Editing a minibinder against 2-phospho-L-lactate guanylyltransferase

A phenylalanine on a helix is the lone aromatic residue at this site on 2-phospho-L-lactate guanylyltransferase from Euryarchaeota. It is accompanied by largely nonpolar strand residues and loops rich in acidic side chains. All structures here are modeled, so every effect on binding is a prediction and none is a measurement.

Target sequence: MVTFVSEMRIPVVIPYKPIQPKTRLSCILTDEEREDFAFMMLRDVVNAVKNAGCSPLILATAPVELDDVPVRILEEGLNETINGFCEGNDEPLAIVMADLALADRSAILTLLTSGGDLAIAPGRGGGTNAIYVRSAKMFQAQYYGMSYEKHVRYGTDAGLMVKIIDSFRLYCDIDEQDDLIEVFIHNTGYSREWLISHGFEIAMKKSRIGVKRPGYE

Starting binder, 63 residues: MRRYSLVYAAIRLAERVKAVTPDKELRRKRSAVYWRLAERIFAKRGTISDEDIERVFREARKV

In silico complex, binder last:
């Protein structure tokens, strides 16, 4: 039996900072290169989302264009905008950070198929790297600042079935120089190719593998 | 009759506008219009209909 499926796909909101992003990479990237690299990571996340059968939507702090992906320029805070999307909305929604360069189709699907009301993928330092809510009206965004704990507490206080997503690819956001080796090892898209084309190399430092860029120390 | 959340309506409008707007600068201007109009409709009625999407799309194309 052939079943026709609705054209409506799960929206995935991707917060993104086009101007002066990733300041912790300033030691090894120029200002323009930080913007370019952040954009390559965004492209990879958007592709992972599309490959998972979802509809990406970028919430940007400044103008940006990426193919056919809708962009909402933030005029208010991130939380206020997300909560506005969620108010009165019975449909599923996900939120995925733009710097998850290791994310792929499988990682996104793991987030979406947990079986809970609210699925949370933690980030380093107490953050939240990805969220799925089966009915958007159930969610209230509490980014940033110990947001993982805030989101878990919100879900449990609201009586939701909260699922914690234990995924390396969702946990490992790319934020500083020591993270770049993970892109070399685990990314097969624009982020890795960008590093290679800009002179980054795998190197050994005191028996530990990392990346270097000749001319930057 | 299909009813849409703001986010689903914006996705539908983005697809419609992209299909007829190859210039990225014009697309950005049209996007500002359909976000503003869709948000206004949603704030007033709590939902967006297929007819609303069509009307918003027509207004965005005037840009």
């Amino acid at each position: 039996m052939v079943t026709f499926v609705s054209e409506m796909r799960i929206p995935v909101v991707i917060p993104y900072k086009p101007i002066q992003p990733k300041t912790r990479l300033s030691c090894i990237l120029t200002d323009e290169e930080r913007e370019d690299f952040a954009f390559m990571m965004l492209r990879d996340v958007v592709n992972a989302v599309k490959n998972a059968g979802c509809s990406p939507l970028i919430l940007a702090t400044a103008p940006v264009e990426l193919d056919d992906v809708p962009v909402r320029i933030l005029e208010e805070g991130l939380n206020e905008t997300i909560n506005g999307f969620c108010e009165g909305n019975d449909e599923p929604l996900a939120i995925v950070m733009a710097d998850l360069a290791l994310a792929d189709r499988s990682a996104i699907l793991t987030l979406l198929t947990s079986g809970g009301d609210l699925a949370i993928a933690p980030g380093r330092g107490g953050g939240t790297n990805a969220i799925y809510v089966r009915s958007a009206k159930m969610f209230q965004a509490q980014y940033y600042g110990m947001s993982y704990e805030k989101h878990v507490r919100y879900g449990t206080d609201a009586g939701l079935m909260v699922k914690i997503i234990d995924s390396f690819r969702l946990y490992c956001d790319i934020d500083e120089q020591d993270d770049l080796i993970e892109v070399f090892i685990h990314n097969t898209g624009y982020s890795r190719e960008w590093l290679i084309s800009h002179g980054f190399e795998i190197a050994m430092k005191k028996s530990r593998i990392g990346v270097k860029r000749p001319g930057y120390e | 009759m299909r009813r849409y959340s703001l986010v689903y309506a914006a996705i539908r409008l983005a697809e419609r506008v992209k299909a007829v707007t190859p210039d990225k600068e014009l697309r950005r201007k049209r996007s500002a219009v359909y976000w503003r109009l869709a948000e206004r409709i949603f704030a007033k009625r709590g939902t967006i209909s297929d007819e609303d999407i069509e009307r918003v799309f027509r207004e965005a194309r005037k840009v």

The binder meets the target with two helices. On the first, L6, V7, Y8 and I11 cover a surface that includes the target's F85 and P11. On the second, W35 lies against target L57, R72 and F85, while R27 and E39 form salt bridges with target E65 and R72, respectively. Each candidate is compared with the parent sequence, meaning the best design so far. Edits always refer to binder positions.

1. R2Y+Y8N+R27K+R28E is predicted to weaken binding severely. No reliable pose emerges, leaving only the old contacts to reason from. Binder Y8 rests on target M8, P11 and E91 and hydrogen-bonds to the backbone of R9, a reach that asparagine may lack. R28E also puts an acid beside target P63, in a loop that is already acidic. Either could matter, but the four edits cannot be separated, and none is kept.

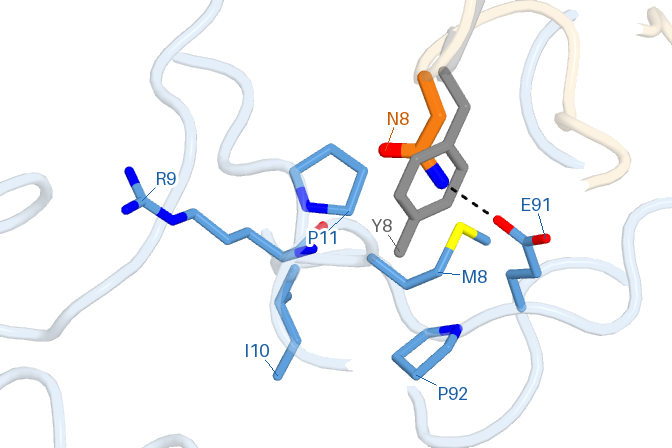
The Y8N edit near target M8, R9, P11 and E91, with the old side chain in gray, the new one in orange and target residues in blue. In every panel, a dashed line is a polar contact in that particular model; some don't hold up in repeat predictions, and the text doesn't count them.

2. Y8R outperforms the parent sequence in silico. Arginine preserves the tyrosine's packing on target M8, P11 and E91 and its hydrogen bond to the R9 backbone, then adds a salt bridge with E91. The likely advantage is a side chain long enough to cover the same surface, with a positive tip beside an acid. Y8R is carried forward.

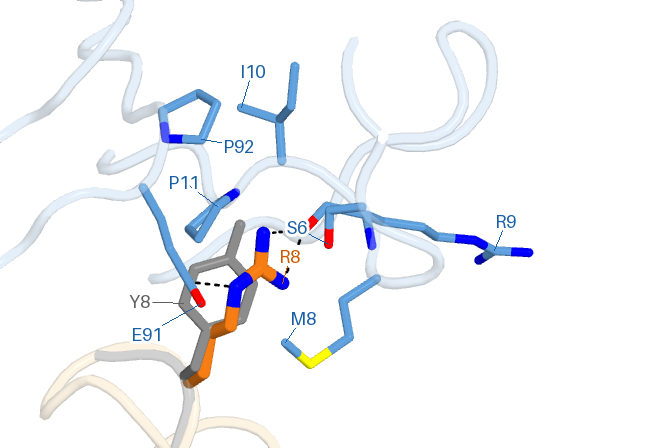
The Y8R edit with target M8, R9, P11 and E91.

3. S5N+F42Y is predicted to strengthen binding. Where serine simply leans on target N89, the asparagine amide also hydrogen-bonds to N89 and E91. Binder F42 only grazes target G84 and E87, whereas the tyrosine, with its added hydroxyl, hydrogen-bonds to the E87 backbone. Both edits supply polar partners for the same target loop, though their individual shares are unknown. Both join the parent sequence.

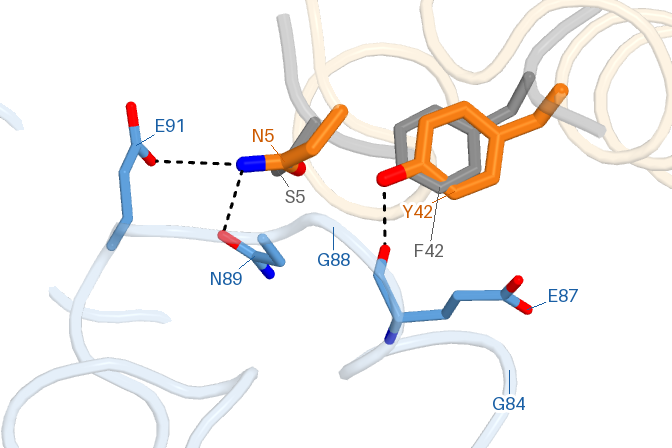
The S5N and F42Y edits with target G84, E87, G88, N89 and E91.

4. With N5H+A14Y, the candidate underperforms badly in silico. The model finds no dependable pose. Histidine may fail to reproduce the hydrogen bonds from binder N5 to target N89 and E91, and tyrosine may be too large for the spot where A14 sits against target P70. Neither explanation is tested alone, and the pair is dropped.

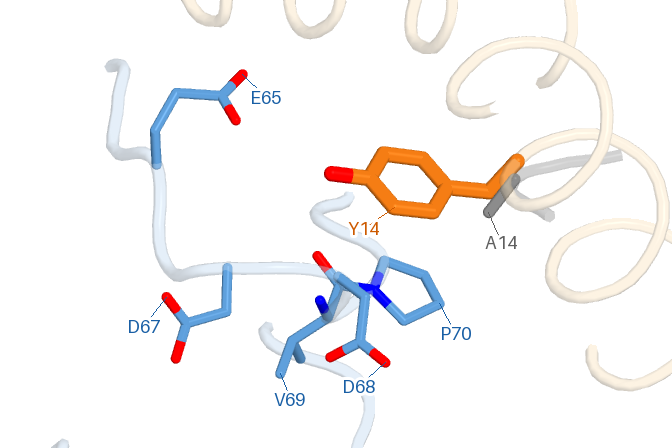
The A14Y edit laid onto the parent's pose, near target D68, V69 and P70.

5. T47S is predicted to be harmless, with no clear gain. This binder loop position makes no lasting contact with the target as threonine or as serine, which fits the small consequence of removing a methyl group. The parent sequence keeps T47.

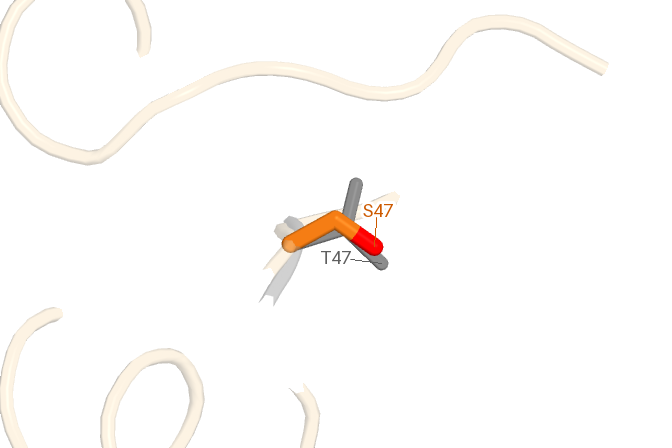
The T47S edit, with no target residue close enough to be drawn.

6. R2E+L6I+R27P+R28E is predicted to be highly damaging. The complex has no convincing pose. Proline at 27 gives up the salt bridge to target E65 and may distort the second helix. The two new glutamates replace positive charge with negative against an acidic site, and isoleucine changes the shape offered to target F85. The blame cannot be assigned among them, and all four are discarded.

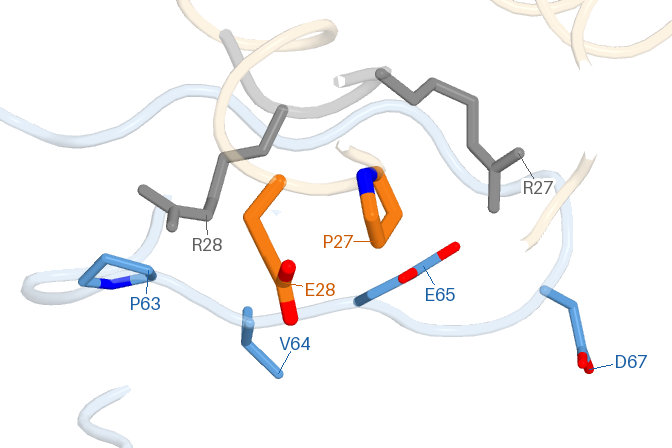
The R27P and R28E edits near target P63, V64, E65 and D67.

7. For S31A alone, the prediction is much weaker binding. The binder's serine hydrogen-bonds to the backbone of target V71, while alanine merely brushes I73. Binder W35, one helical turn away, also loses its own hydrogen bond to V71 and its packing on L57. This suggests that the small hydroxyl helps seat the second helix along the target strand. S31 stays.

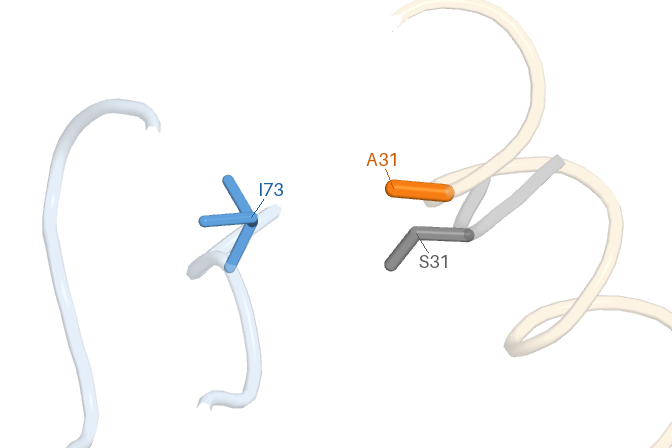
The S31A edit near target I73, with the old binder laid onto the new pose.

8. L6F+R12I+K24R+R27N is predicted to be advantageous. Phenylalanine takes over leucine's contact with target F85, plausibly gaining from a meeting of aromatic rings. Position 12 has no steady target contact before or after, and arginine at 24 lies against target E65 as lysine did. Binder Y42 picks up a hydrogen bond to the backbone of target G88. There are apparent costs too: N27 gives up the salt bridge with E65, and binder E39 comes close to the like charge of target E76. The contacts do not single out a cause for the net gain. All four edits are carried forward.

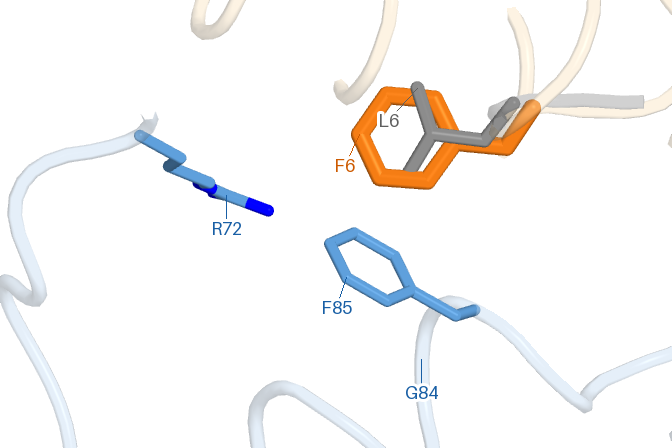
The L6F edit with target R72, G84 and F85.

9. W35Q underperforms by a wide margin in silico. Tryptophan spans target L57, V71, R72 and F85 and hydrogen-bonds to the V71 backbone, but glutamine retains only packing on V71. The binder shifts, losing the hydrogen bonds from N5 to target E91 and from S31 to target V71, along with R24's contact with target E65. New packing on target P70, S55 and R72 evidently does not compensate. The broad indole appears to fix the whole pose, and the edit is rejected.

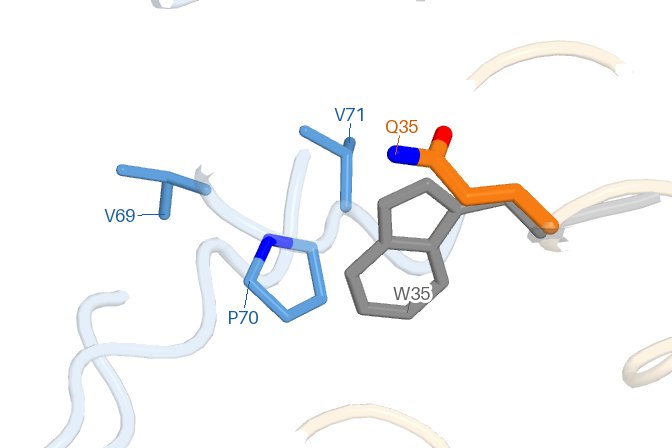
The W35Q edit near target V69, P70 and V71, with the old binder laid onto the new pose.

10. N5K+W35L is predicted to be very harmful. No trustworthy pose is found. Leucine is nonpolar, but it is smaller than tryptophan and has no side-chain donor for the backbone of target V71. Lysine could in principle pair with target E91, yet it removes the amide that links N89 and E91. The two effects are confounded, and neither edit is kept.

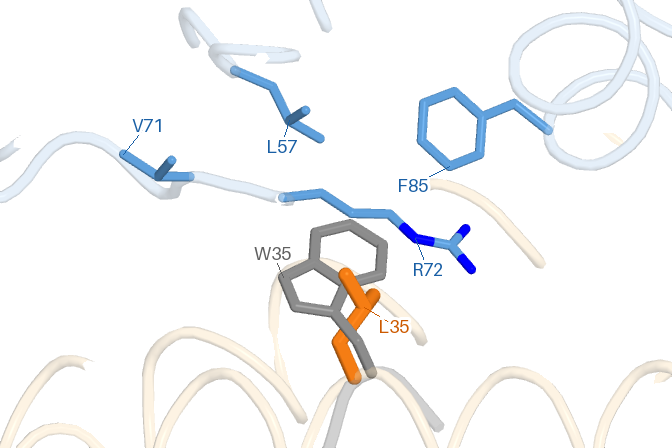
The W35L edit laid onto the parent's pose, with target L57, V71, R72 and F85.

11. N5Q+W35Y is predicted to weaken binding sharply. Both edits look conservative, yet the pose cannot be settled. Glutamine carries the amide one carbon farther out, perhaps past its partners, target N89 and E91. Tyrosine remains aromatic but presents a different outline to target L57 and F85. The parent sequence is unchanged.

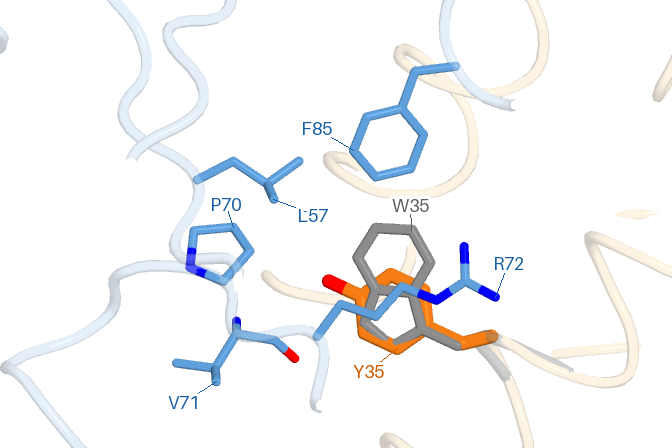
The W35Y edit from N5Q+W35Y, laid onto the parent's pose with target L57, V71, R72 and F85.

12. W35Y by itself falls far short of the parent sequence in silico. Again there is no reliable pose, so this edit is enough to account for the previous result, which therefore says little about N5Q. An aromatic ring with a donor seems insufficient: tyrosine probably cannot cover the patch and reach the target's V71 backbone at once, as the indole does. W35 is retained.

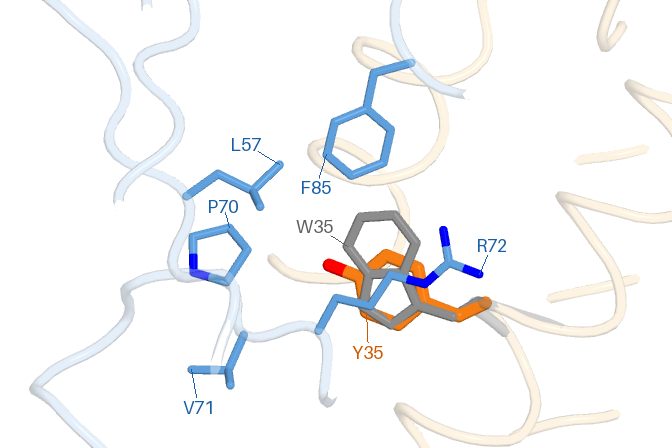
The single W35Y edit laid onto the parent's pose, with target L57, P70, V71, R72 and F85.

13. N5T+R24K+R28F+E39Q is predicted to be strongly damaging. The model offers no firm pose. Threonine removes the amide facing target N89 and E91, and phenylalanine replaces a positive side chain beside target P63. E39Q would relieve the like-charge approach to target E76, but at the price of the salt bridge with R72. Lysine at 24 is a less likely culprit, since earlier parents carry it, though no edit is isolated. The set is dropped.

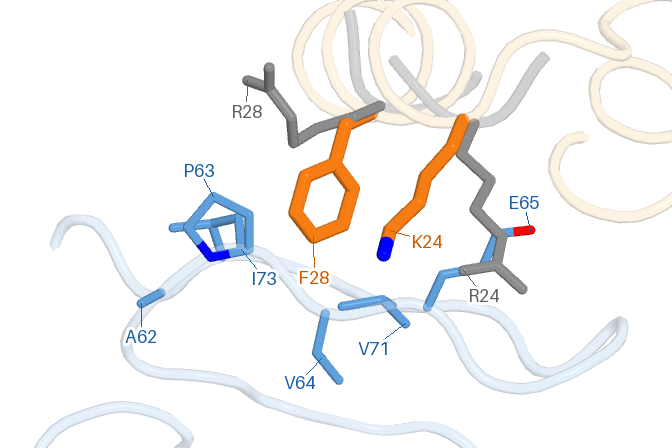
The R28F and R24K edits near target P63, V64, E65 and V71.

14. W35N is predicted to do great harm to binding. No credible pose results. Asparagine can donate a hydrogen bond, but it is short and polar, with little surface to offer target L57 and F85. As with the other replacements here, loss of the indole's size and shape is the likely cause. The tryptophan stays.

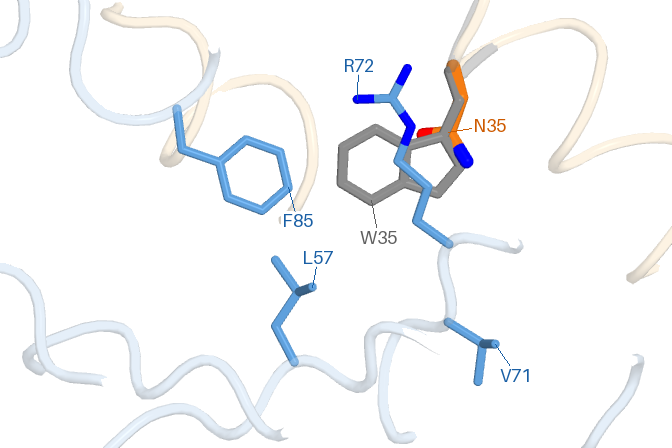
The W35N edit laid onto the parent's pose, with target L57, V71, R72 and F85.

15. Reversing a charge with R24E is predicted to weaken binding greatly. The binder no longer has a well-defined pose. Both lysine and arginine at this position rest against target E65, so repulsion between the two glutamates is a reasonable inference, even though the old contact is not a salt bridge. The edit is not kept.

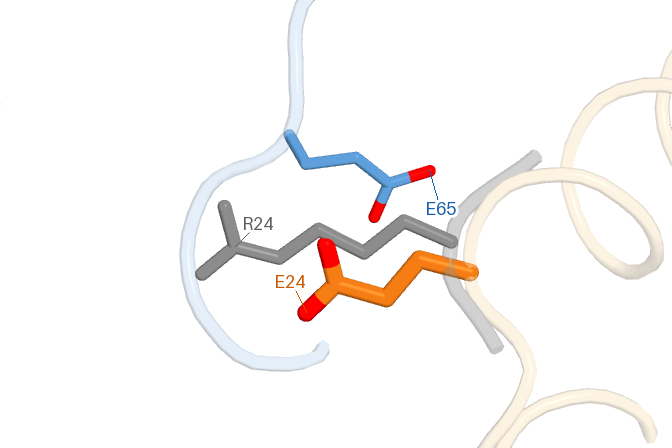
The R24E edit laid onto the parent's pose, beside target E65.

The best design is candidate 8, which carries S5N+L6F+Y8R+R12I+K24R+R27N+F42Y relative to the start. It far outperforms the starting binder in silico, and its interface is modeled with confidence.

Final sequence: MRRYNFVRAAIILAERVKAVTPDRELNRKRSAVYWRLAERIYAKRGTISDEDIERVFREARKV

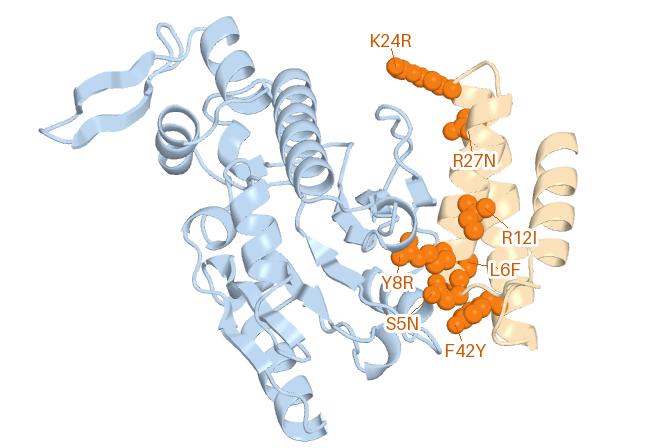
The whole final complex, with the target in pale blue, the binder in pale orange and side chains that differ from the start as orange spheres.

The predictions favor a binder anchored by tryptophan at 35, covering target L57, V71, R72 and F85, with serine at 31 beside it so that both hydrogen-bond to the V71 backbone. On the first helix, they favor nonpolar F6, V7 and I11 over target F85 and P11, and a long, positive arginine at 8 to pair with target E91. Asparagine at 5 and tyrosine at 42 suit the target loop from E87 to E91, although their support, like that for F6, comes from combined edits.

Toward the acidic stretch around target E65, the models favor positive side chains: binder K18 forms a salt bridge with E65 in the final complex, R24 lies against it, and R28 rests on nearby P63. They argue against replacing W35, removing the hydroxyl at 31 or placing an acid at 24. On weaker evidence from grouped edits, they also discourage bulk at 14, proline at 27 and an acid at 28.